On the face of this target, a lysine stands on a strand where four residues of the starting binder reach it. It carries a positive charge, so an acidic partner suits it, while its long carbon chain gives an aromatic ring something to rest on.

The target is the spore coat protein U domain-containing protein from unclassified Endozoicomonas. The binder is a nanobody, a single antibody domain that recognizes its target mainly through three loops, CDR1, CDR2 and CDR3. Residues are numbered sequentially along each chain shown. Structures and outcomes alike were computed, not measured, so real experiments might disagree.

Target sequence: MQLFALEDITFNTAATGDLKGSTPSCVDSNVERYEVSLDTANEFKLAAGSAPAADGIPYTLTYSQKGLTDLVWGAWGSGHLGPGVAAGDFSIDGPIGGKTCSPALDSKITVDIKEADYTGKATGSYSDTVTVVVSSK

Starting design: QVQLQESGGGLVQAGGSLRLSCKASGITISRSWMTWYRQAPGKERELVALITTSGSTDTVDSVKGRFTISRDNVQNTVYLEMNNLKPEDTAVYYCNADPLSEVDEYWGQGTQVTVSS

Modelled complex:
């Protein structure tokens, strides 16, 4: 089971209000149904260079597939699915096995950053790395 | 900018047929979830039919077997073929696009379908 079509999500530092961005994703697999887990290097916080994660900007990730209920991941205690928790019952859009992910795409991953969470943070470049795991059901 | 232009609505007698079109610009429909919705006077907007990026389709039970969604990726146009129309199908029909590489979804301005008894 393999994941494709993921793109980096970048925000403009001049933006105001809640920040949202998304990337498509595509799953090629020999089985039709799958679960997803989302985890991050900094526990759902954007971090500035070598700064400790405690100084980071918290965010959430949503995995969406048309016609299915969205699932949201965040830090432990956020009220969402915790880091690395496997969930969902998603289906492959298109052929099972040997799928080409251009143009057949399965899902959207959305980053959501609240204005209150980035307001007043030190100036700098903030980033995190997301790990997406797909597994057969 | 993204624009969706619906067309093909009108007045038709019960049992008749119409074909709605939604021409898109500023997005690629084959990389988008495309949906038809409808809204009757005094009612909430409801999903009618959808087509996925792979071309898989689904329709709401009340129109199943009567309505068919399709697309032409070359002309970047989505269609709704409506057969055996009933007075309860009277509504404004809206095209919706949800591009998978974008957060936002987009709406057309709608086209009126009126089915007389």

The lysine is the target's K108. In the starting model, the binder's D98 formed a salt bridge with it, W33 packed against it, and P99 and E102 hydrogen-bonded to it through their backbones. The other CDR3 contacts lay close by: L100 packed on the target's L105 and S107, and V103 on its K20 and G21. CDR2 worked at another spot, where T52, T53 and S54 gathered around the target's acidic D93. Each design below changed one or two binder residues in the best design so far, called the parent.

### S56L + E102Q

The first design paired S56L in CDR2 with E102Q in CDR3. For binding to the target, the pair was predicted to be detrimental, and the parent stayed as it was. In the parent, S56 made only slight contact with the target's D93, while E102 used its backbone to hydrogen-bond to S22 and K108. Neither new side chain could be placed with confidence, so the contacts do not explain the result. One plausible factor is that leucine gave up a polar group near an acidic residue and glutamine gave up a negative charge near a lysine. The two mutations were not separated, so neither can be blamed alone.

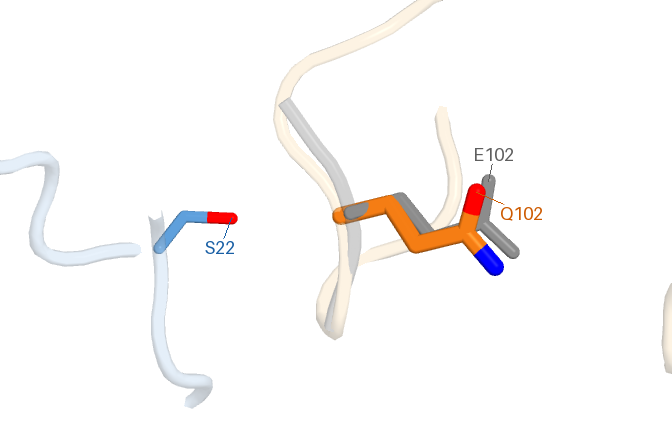
E102Q in CDR3, with the old side chain in gray, the new one in orange and the target's S22 in blue, the variant being laid onto the earlier design's pose. These views use one predicted model apiece and draw its polar contacts as dashes; the text counts only contacts that most of the models share.

### L100F

L100 sits in the middle of CDR3, and this mutation replaced it with phenylalanine. Bottom line on L100F: poorer predicted binding, so leucine was kept. In the parent, L100 packed on the target's L105 and S107. F100 is also nonpolar, but it is larger and aromatic, and the model did not settle on a reliable position for it. The extra bulk may have been hard to fit here, though without a trustworthy pose that remains a guess.

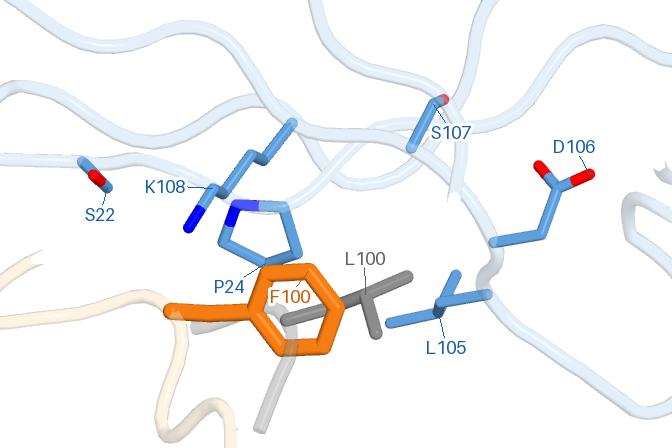
L100F in CDR3, with the target's S22, P24, L105, D106, S107 and K108.

### T53N

T53, in CDR2, hydrogen-bonded both to the target's D93 and to the backbone of its L105. Asparagine is polar too, and slightly larger. Model output for T53N: impaired binding to the target, and the mutation was dropped. The placement of N53 was too uncertain to show which contacts survived. Polarity alone, it seems, was not enough to replace threonine.

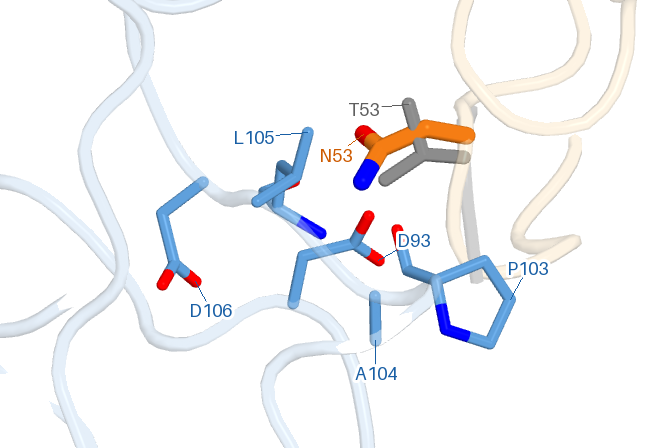
T53N in CDR2, laid onto the earlier design's pose, with the target's D93, P103, A104, L105 and D106.

### T53P + V103I

This design changed the same CDR2 position to proline and, at the far end of the CDR3 contacts, turned V103 into isoleucine. For binding to the target, the combination was predicted to be detrimental, and neither mutation was carried forward. The parent's T53 hydrogen-bonded to D93 and to the backbone of L105. Its V103 packed on K20 and G21 and made a backbone hydrogen bond to S22. Proline's side chain cannot hydrogen-bond, which probably cost the first site something. Isoleucine is only a little larger than valine. Neither new residue was confidently placed, and the design cannot say how much each contributed.

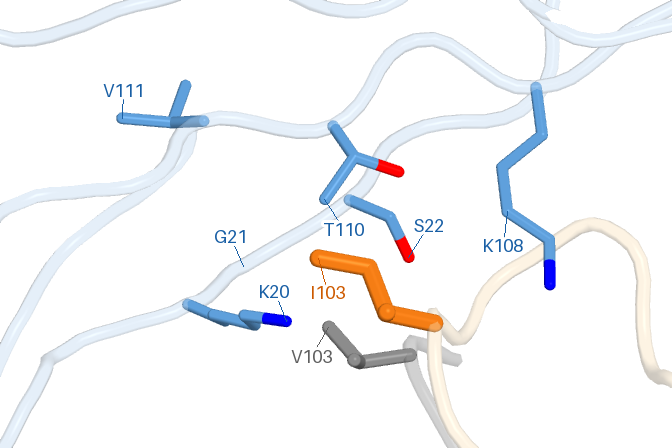
V103I in CDR3, laid onto the earlier design's pose, with the target's K20, G21, S22, K108, T110 and V111.

### R31D + V103P

Here R31 in CDR1 went from a positive to a negative charge, and V103 became proline. Bottom line on R31D + V103P: predicted binding was essentially unaffected, and the parent was retained. R31 had made only slight contact with the target's L105, and D31 made no steady contact at all. P103 still packed on the target's K20 and G21, but the backbone hydrogen bond to S22 was gone, as was the packing of the binder's S54 on D93. A compact nonpolar residue apparently sufficed to keep the K20 and G21 contact. Because the mutations came together, a small gain from one could have hidden a small loss from the other.

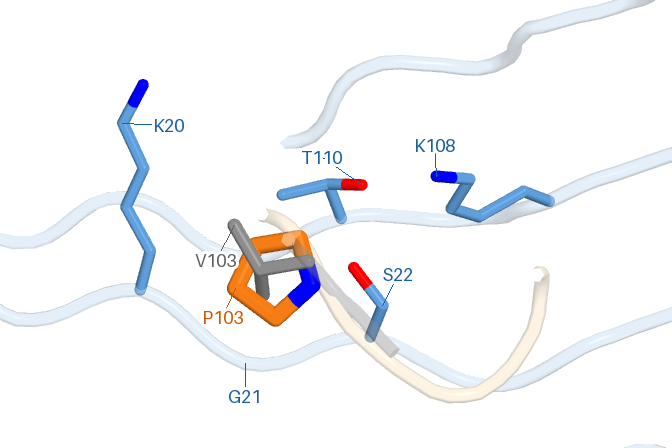
V103P in CDR3, with the target's K20, G21, S22, K108 and T110.

### L50Y + T52R

Two CDR2 residues changed at once: L50 became tyrosine and T52 became arginine. Model output for L50Y + T52R: much improved binding to the target. Both mutations were carried forward in a new parent. L50 had made only slight contact with the target's K66, whereas Y50 packed on both K66 and G67. T52 had hydrogen-bonded to D93 and packed on it. R52 still packed on D93, and it also packed on K66 and hydrogen-bonded to that residue's backbone. The binder's T35, itself unchanged, gained a hydrogen bond to K66. The larger side chains probably helped by covering more of the target around K66, with arginine's positive charge well matched to nearby D93. The credit belongs to the pair, since neither mutation was tried alone.

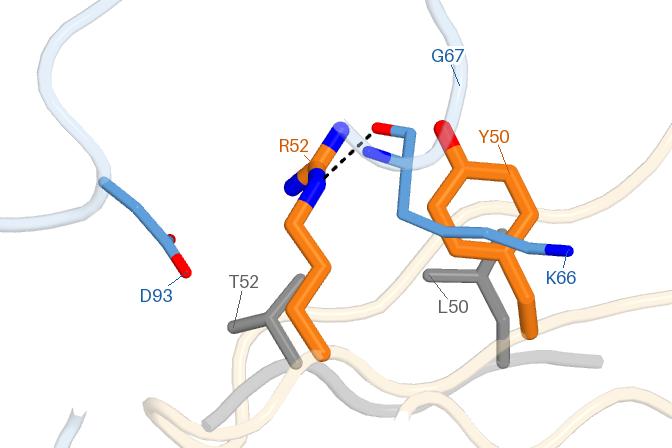
L50Y and T52R in CDR2, with the target's K66, G67 and D93.

### T53R + S54A

The next design put arginine at T53 and alanine at S54, beside the new R52. For binding to the target, this pair was predicted to be strongly detrimental, and the parent was kept. On paper the contacts looked generous. R53 hydrogen-bonded to the backbones of the target's P103 and L105 and packed on A104 and L105, while A54 kept a backbone hydrogen bond to D93. R52, however, left the backbone of K66 and turned to S91, I92 and D93. The backbone hydrogen bonds from P99 to K108 and from E102 to S22 were also lost. A second large, positive side chain may have disturbed an arrangement that already worked, but the design does not show which mutation mattered more.

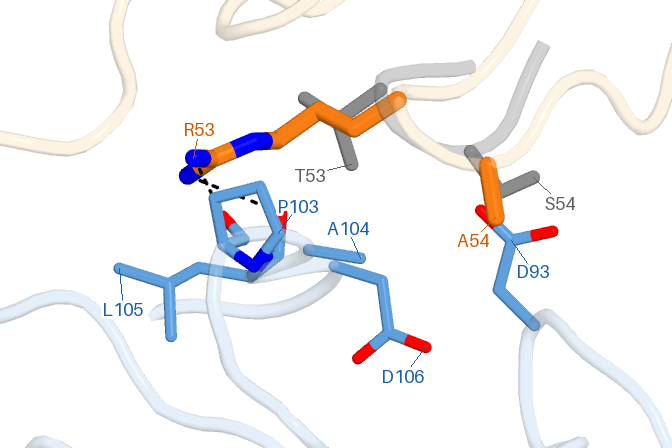
T53R and S54A in CDR2, with the target's D93, P103, A104, L105 and D106.

### T53I

This mutation tested isoleucine alone at T53. Bottom line on T53I: poorer predicted binding, and threonine stayed. T53 had hydrogen-bonded to the backbone of the target's L105. I53 packed on A104 and L105 instead, because its nonpolar side chain cannot make that hydrogen bond. Contacts also disappeared elsewhere: W33 on S64, P99 with K108, and L100 on D106. The added greasy contact seems not to have made up for the lost polar one.

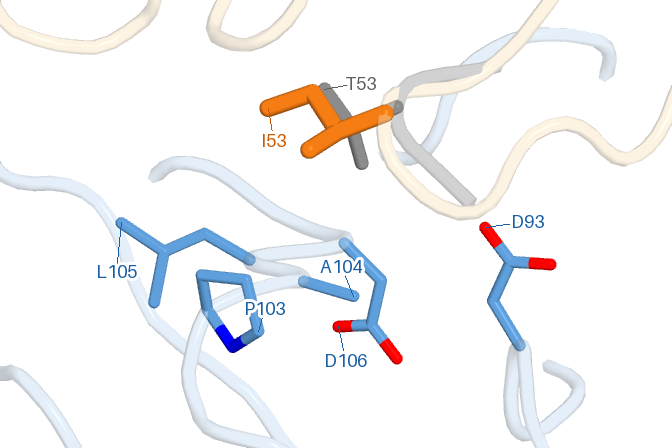
T53I in CDR2, with the target's D93, P103, A104, L105 and D106.

### V103W

Valine at 103 gave way to tryptophan, the largest side chain available. Model output for V103W: impaired binding to the target, so the parent was unchanged. W103 kept the packing on K20 and G21 and reached further, to the target's I9, T10 and F11, and the binder's S101 now packed on P24. In exchange, P99 lost its backbone hydrogen bond to K108, E102 lost its own to S22, and L100 no longer packed on D106. The likely lesson is that a bulky residue can gain surface at its own position while loosening its neighbors.

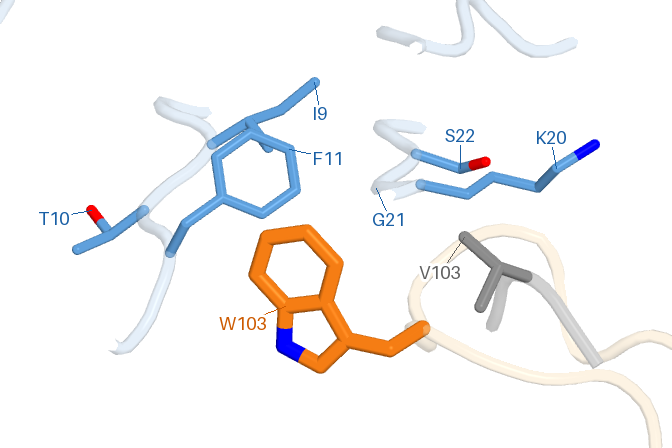
V103W in CDR3, with the target's I9, T10, F11, K20, G21 and S22.

### P99Y

P99 lies in CDR3 next to D98, the residue paired with K108. For binding to the target, P99Y was predicted to be detrimental, and proline was retained. The parent's P99 made a backbone hydrogen bond to K108. Y99 kept only a faint contact with that lysine, and L100 stopped packing on D106. Tyrosine's ring brought no new contact to repay the loss, and its size may have shifted this stretch of the loop.

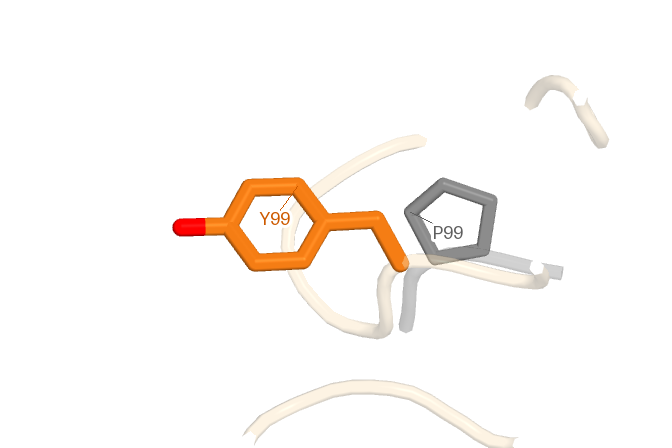
P99Y in CDR3, where no target residue is close enough to be drawn.

### Y50W

This mutation exchanged one aromatic residue for a larger one at position 50 in CDR2. Bottom line on Y50W: poorer predicted binding, and Y50 stayed in the parent. W50 packed on the same two target residues as before, K66 and G67. The differences lay in CDR3, where P99 lost its backbone hydrogen bond to K108 and L100 its packing on D106. Tryptophan's extra size may have nudged the fit, but the contacts at position 50 itself do not account for the drop.

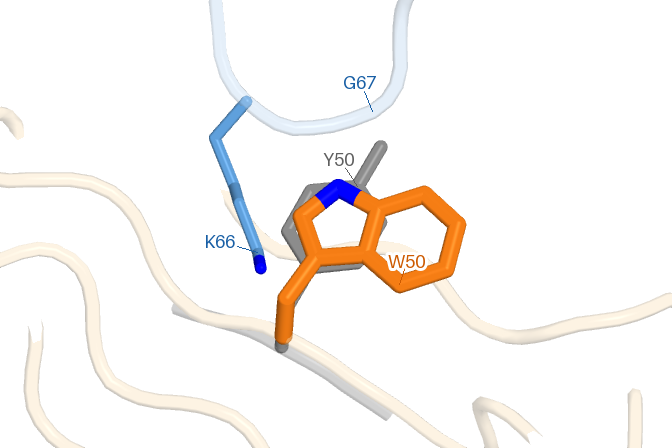
Y50W in CDR2, with the target's K66 and G67.

### T53M

Methionine, long, flexible and nonpolar, came next at T53. Model output for T53M: impaired binding to the target, and the parent stood. As with isoleucine, M53 packed on the target's A104 and L105 but lost the hydrogen bond to the backbone of L105. P99 again lost its backbone hydrogen bond to K108. Flexibility did not rescue a nonpolar side chain here, which fits the idea that the polar contact matters.

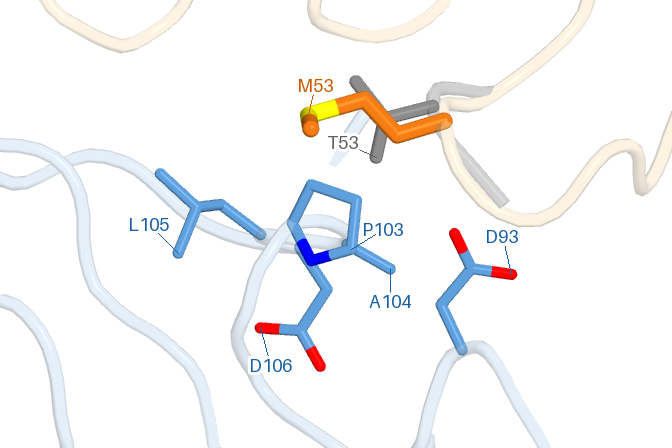
T53M in CDR2, with the target's D93, P103, A104, L105 and D106.

### L100Y

L100 was changed again, this time to tyrosine, which is aromatic and carries a polar hydroxyl group. For binding to the target, L100Y was predicted to be strongly detrimental, and leucine was kept. In the parent, L100 packed on the target's L105 and D106. The model gave no dependable position for Y100, so the lost contacts cannot be listed. Like F100 before it, Y100 is bulkier than leucine, and size is the simplest explanation that covers both.

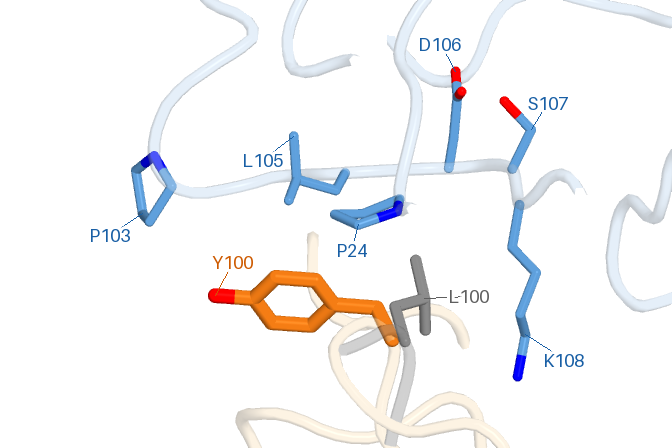
L100Y in CDR3, with the target's P24, P103, L105, D106, S107 and K108.

### V103P

Proline returned at position 103, now alone and in the parent carrying Y50 and R52. Bottom line on V103P: improved predicted binding, and P103 was carried forward. The binder's P103 packed on the target's K20 and G21 just as V103 had, and E102 lost its backbone hydrogen bond to S22. The contacts therefore do not explain the gain. They show only that a small nonpolar side chain was enough to keep this patch covered.

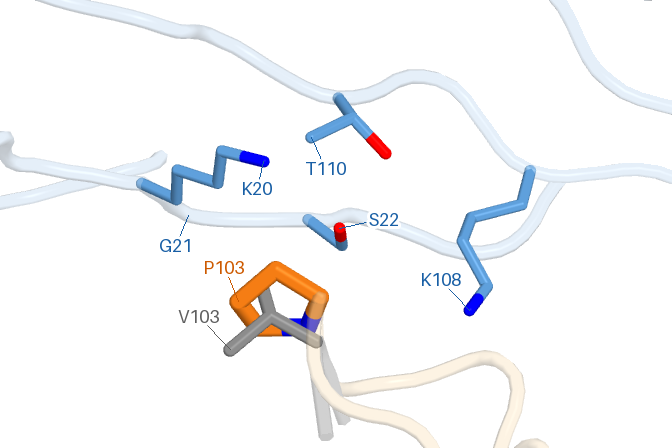
V103P in CDR3, with the target's K20, G21, S22, K108 and T110.

### S54K

The last residue of the CDR2 trio, S54, became lysine, which is long and positively charged. Model output for S54K: improved binding to the target, and K54 joined the parent. S54 had hydrogen-bonded to D93. K54 packed on D93, T100, A104 and D106, hydrogen-bonded to T100 and to the backbone of I92, and formed a salt bridge with D106. R52 no longer packed on D93. The gain probably came from placing a positive charge among acidic residues, with enough length to reach D106.

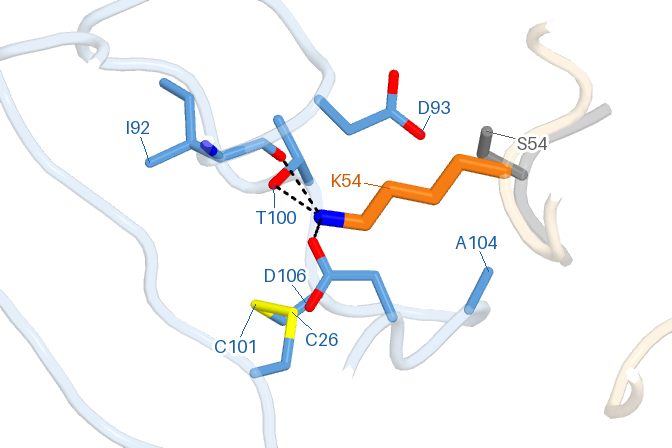
S54K in CDR2, with the target's C26, I92, D93, T100, C101, A104 and D106.

### The final design

The best design overall was this last parent, which carried L50Y, T52R, S54K and V103P. Its predicted binding was far better than that of the starting design, and its modelled interface was confident.

Final design: QVQLQESGGGLVQAGGSLRLSCKASGITISRSWMTWYRQAPGKERELVAYIRTKGSTDTVDSVKGRFTISRDNVQNTVYLEMNNLKPEDTAVYYCNADPLSEPDEYWGQGTQVTVSS

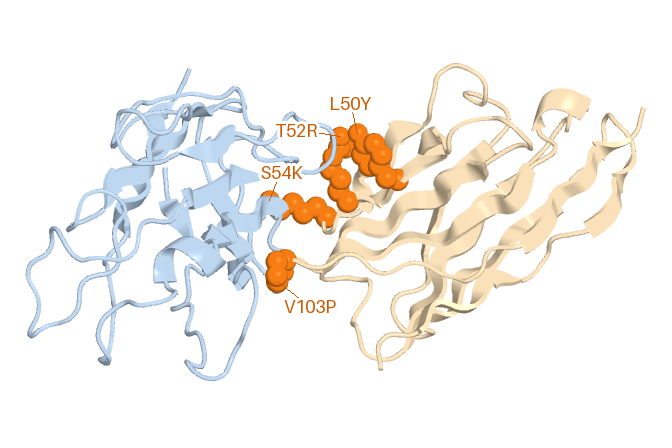
The whole final complex, with the target in pale blue, the binder in pale orange and the side chains that differ from the start as orange spheres.

### What this target wants from a binder

The predictions favor a binder that holds K108 from CDR3 and spreads CDR2 between K66 and the acidic pair D93 and D106. At K108, D98 supplied the opposite charge, W33 an aromatic surface, and P99 and E102 backbone hydrogen bonds. D98 and W33 were never varied, so their importance is inferred from contacts alone. P99 is best left as it is, since tyrosine there was predicted to weaken binding.

Around K66, the predictions favor tyrosine at 50 together with arginine at 52. Tryptophan at 50 did worse, and arginine's own share remains unknown. Position 54 suits a long, positive side chain that can reach D106. Position 53 calls for threonine, small and able to hydrogen-bond to the backbone of L105: asparagine, isoleucine and methionine each fared worse alone, and proline and arginine did so in pairs.

In CDR3, leucine at 100 suits the surface around L105 and D106, and the larger aromatics should be avoided. Position 103 needs something compact and nonpolar against K20 and G21. Proline was favored when tested alone, tryptophan was not, and isoleucine was tried only alongside T53P. S56 and E102 are safest unchanged, although their mutations were only tested together.

The broader lesson is that more contacts did not always mean better predicted binding. Large side chains at 53 and 103 touched more of the target, yet those designs lost contacts elsewhere and fared worse. The predictions favor matching charge and size at each position while leaving the hold on K108 undisturbed.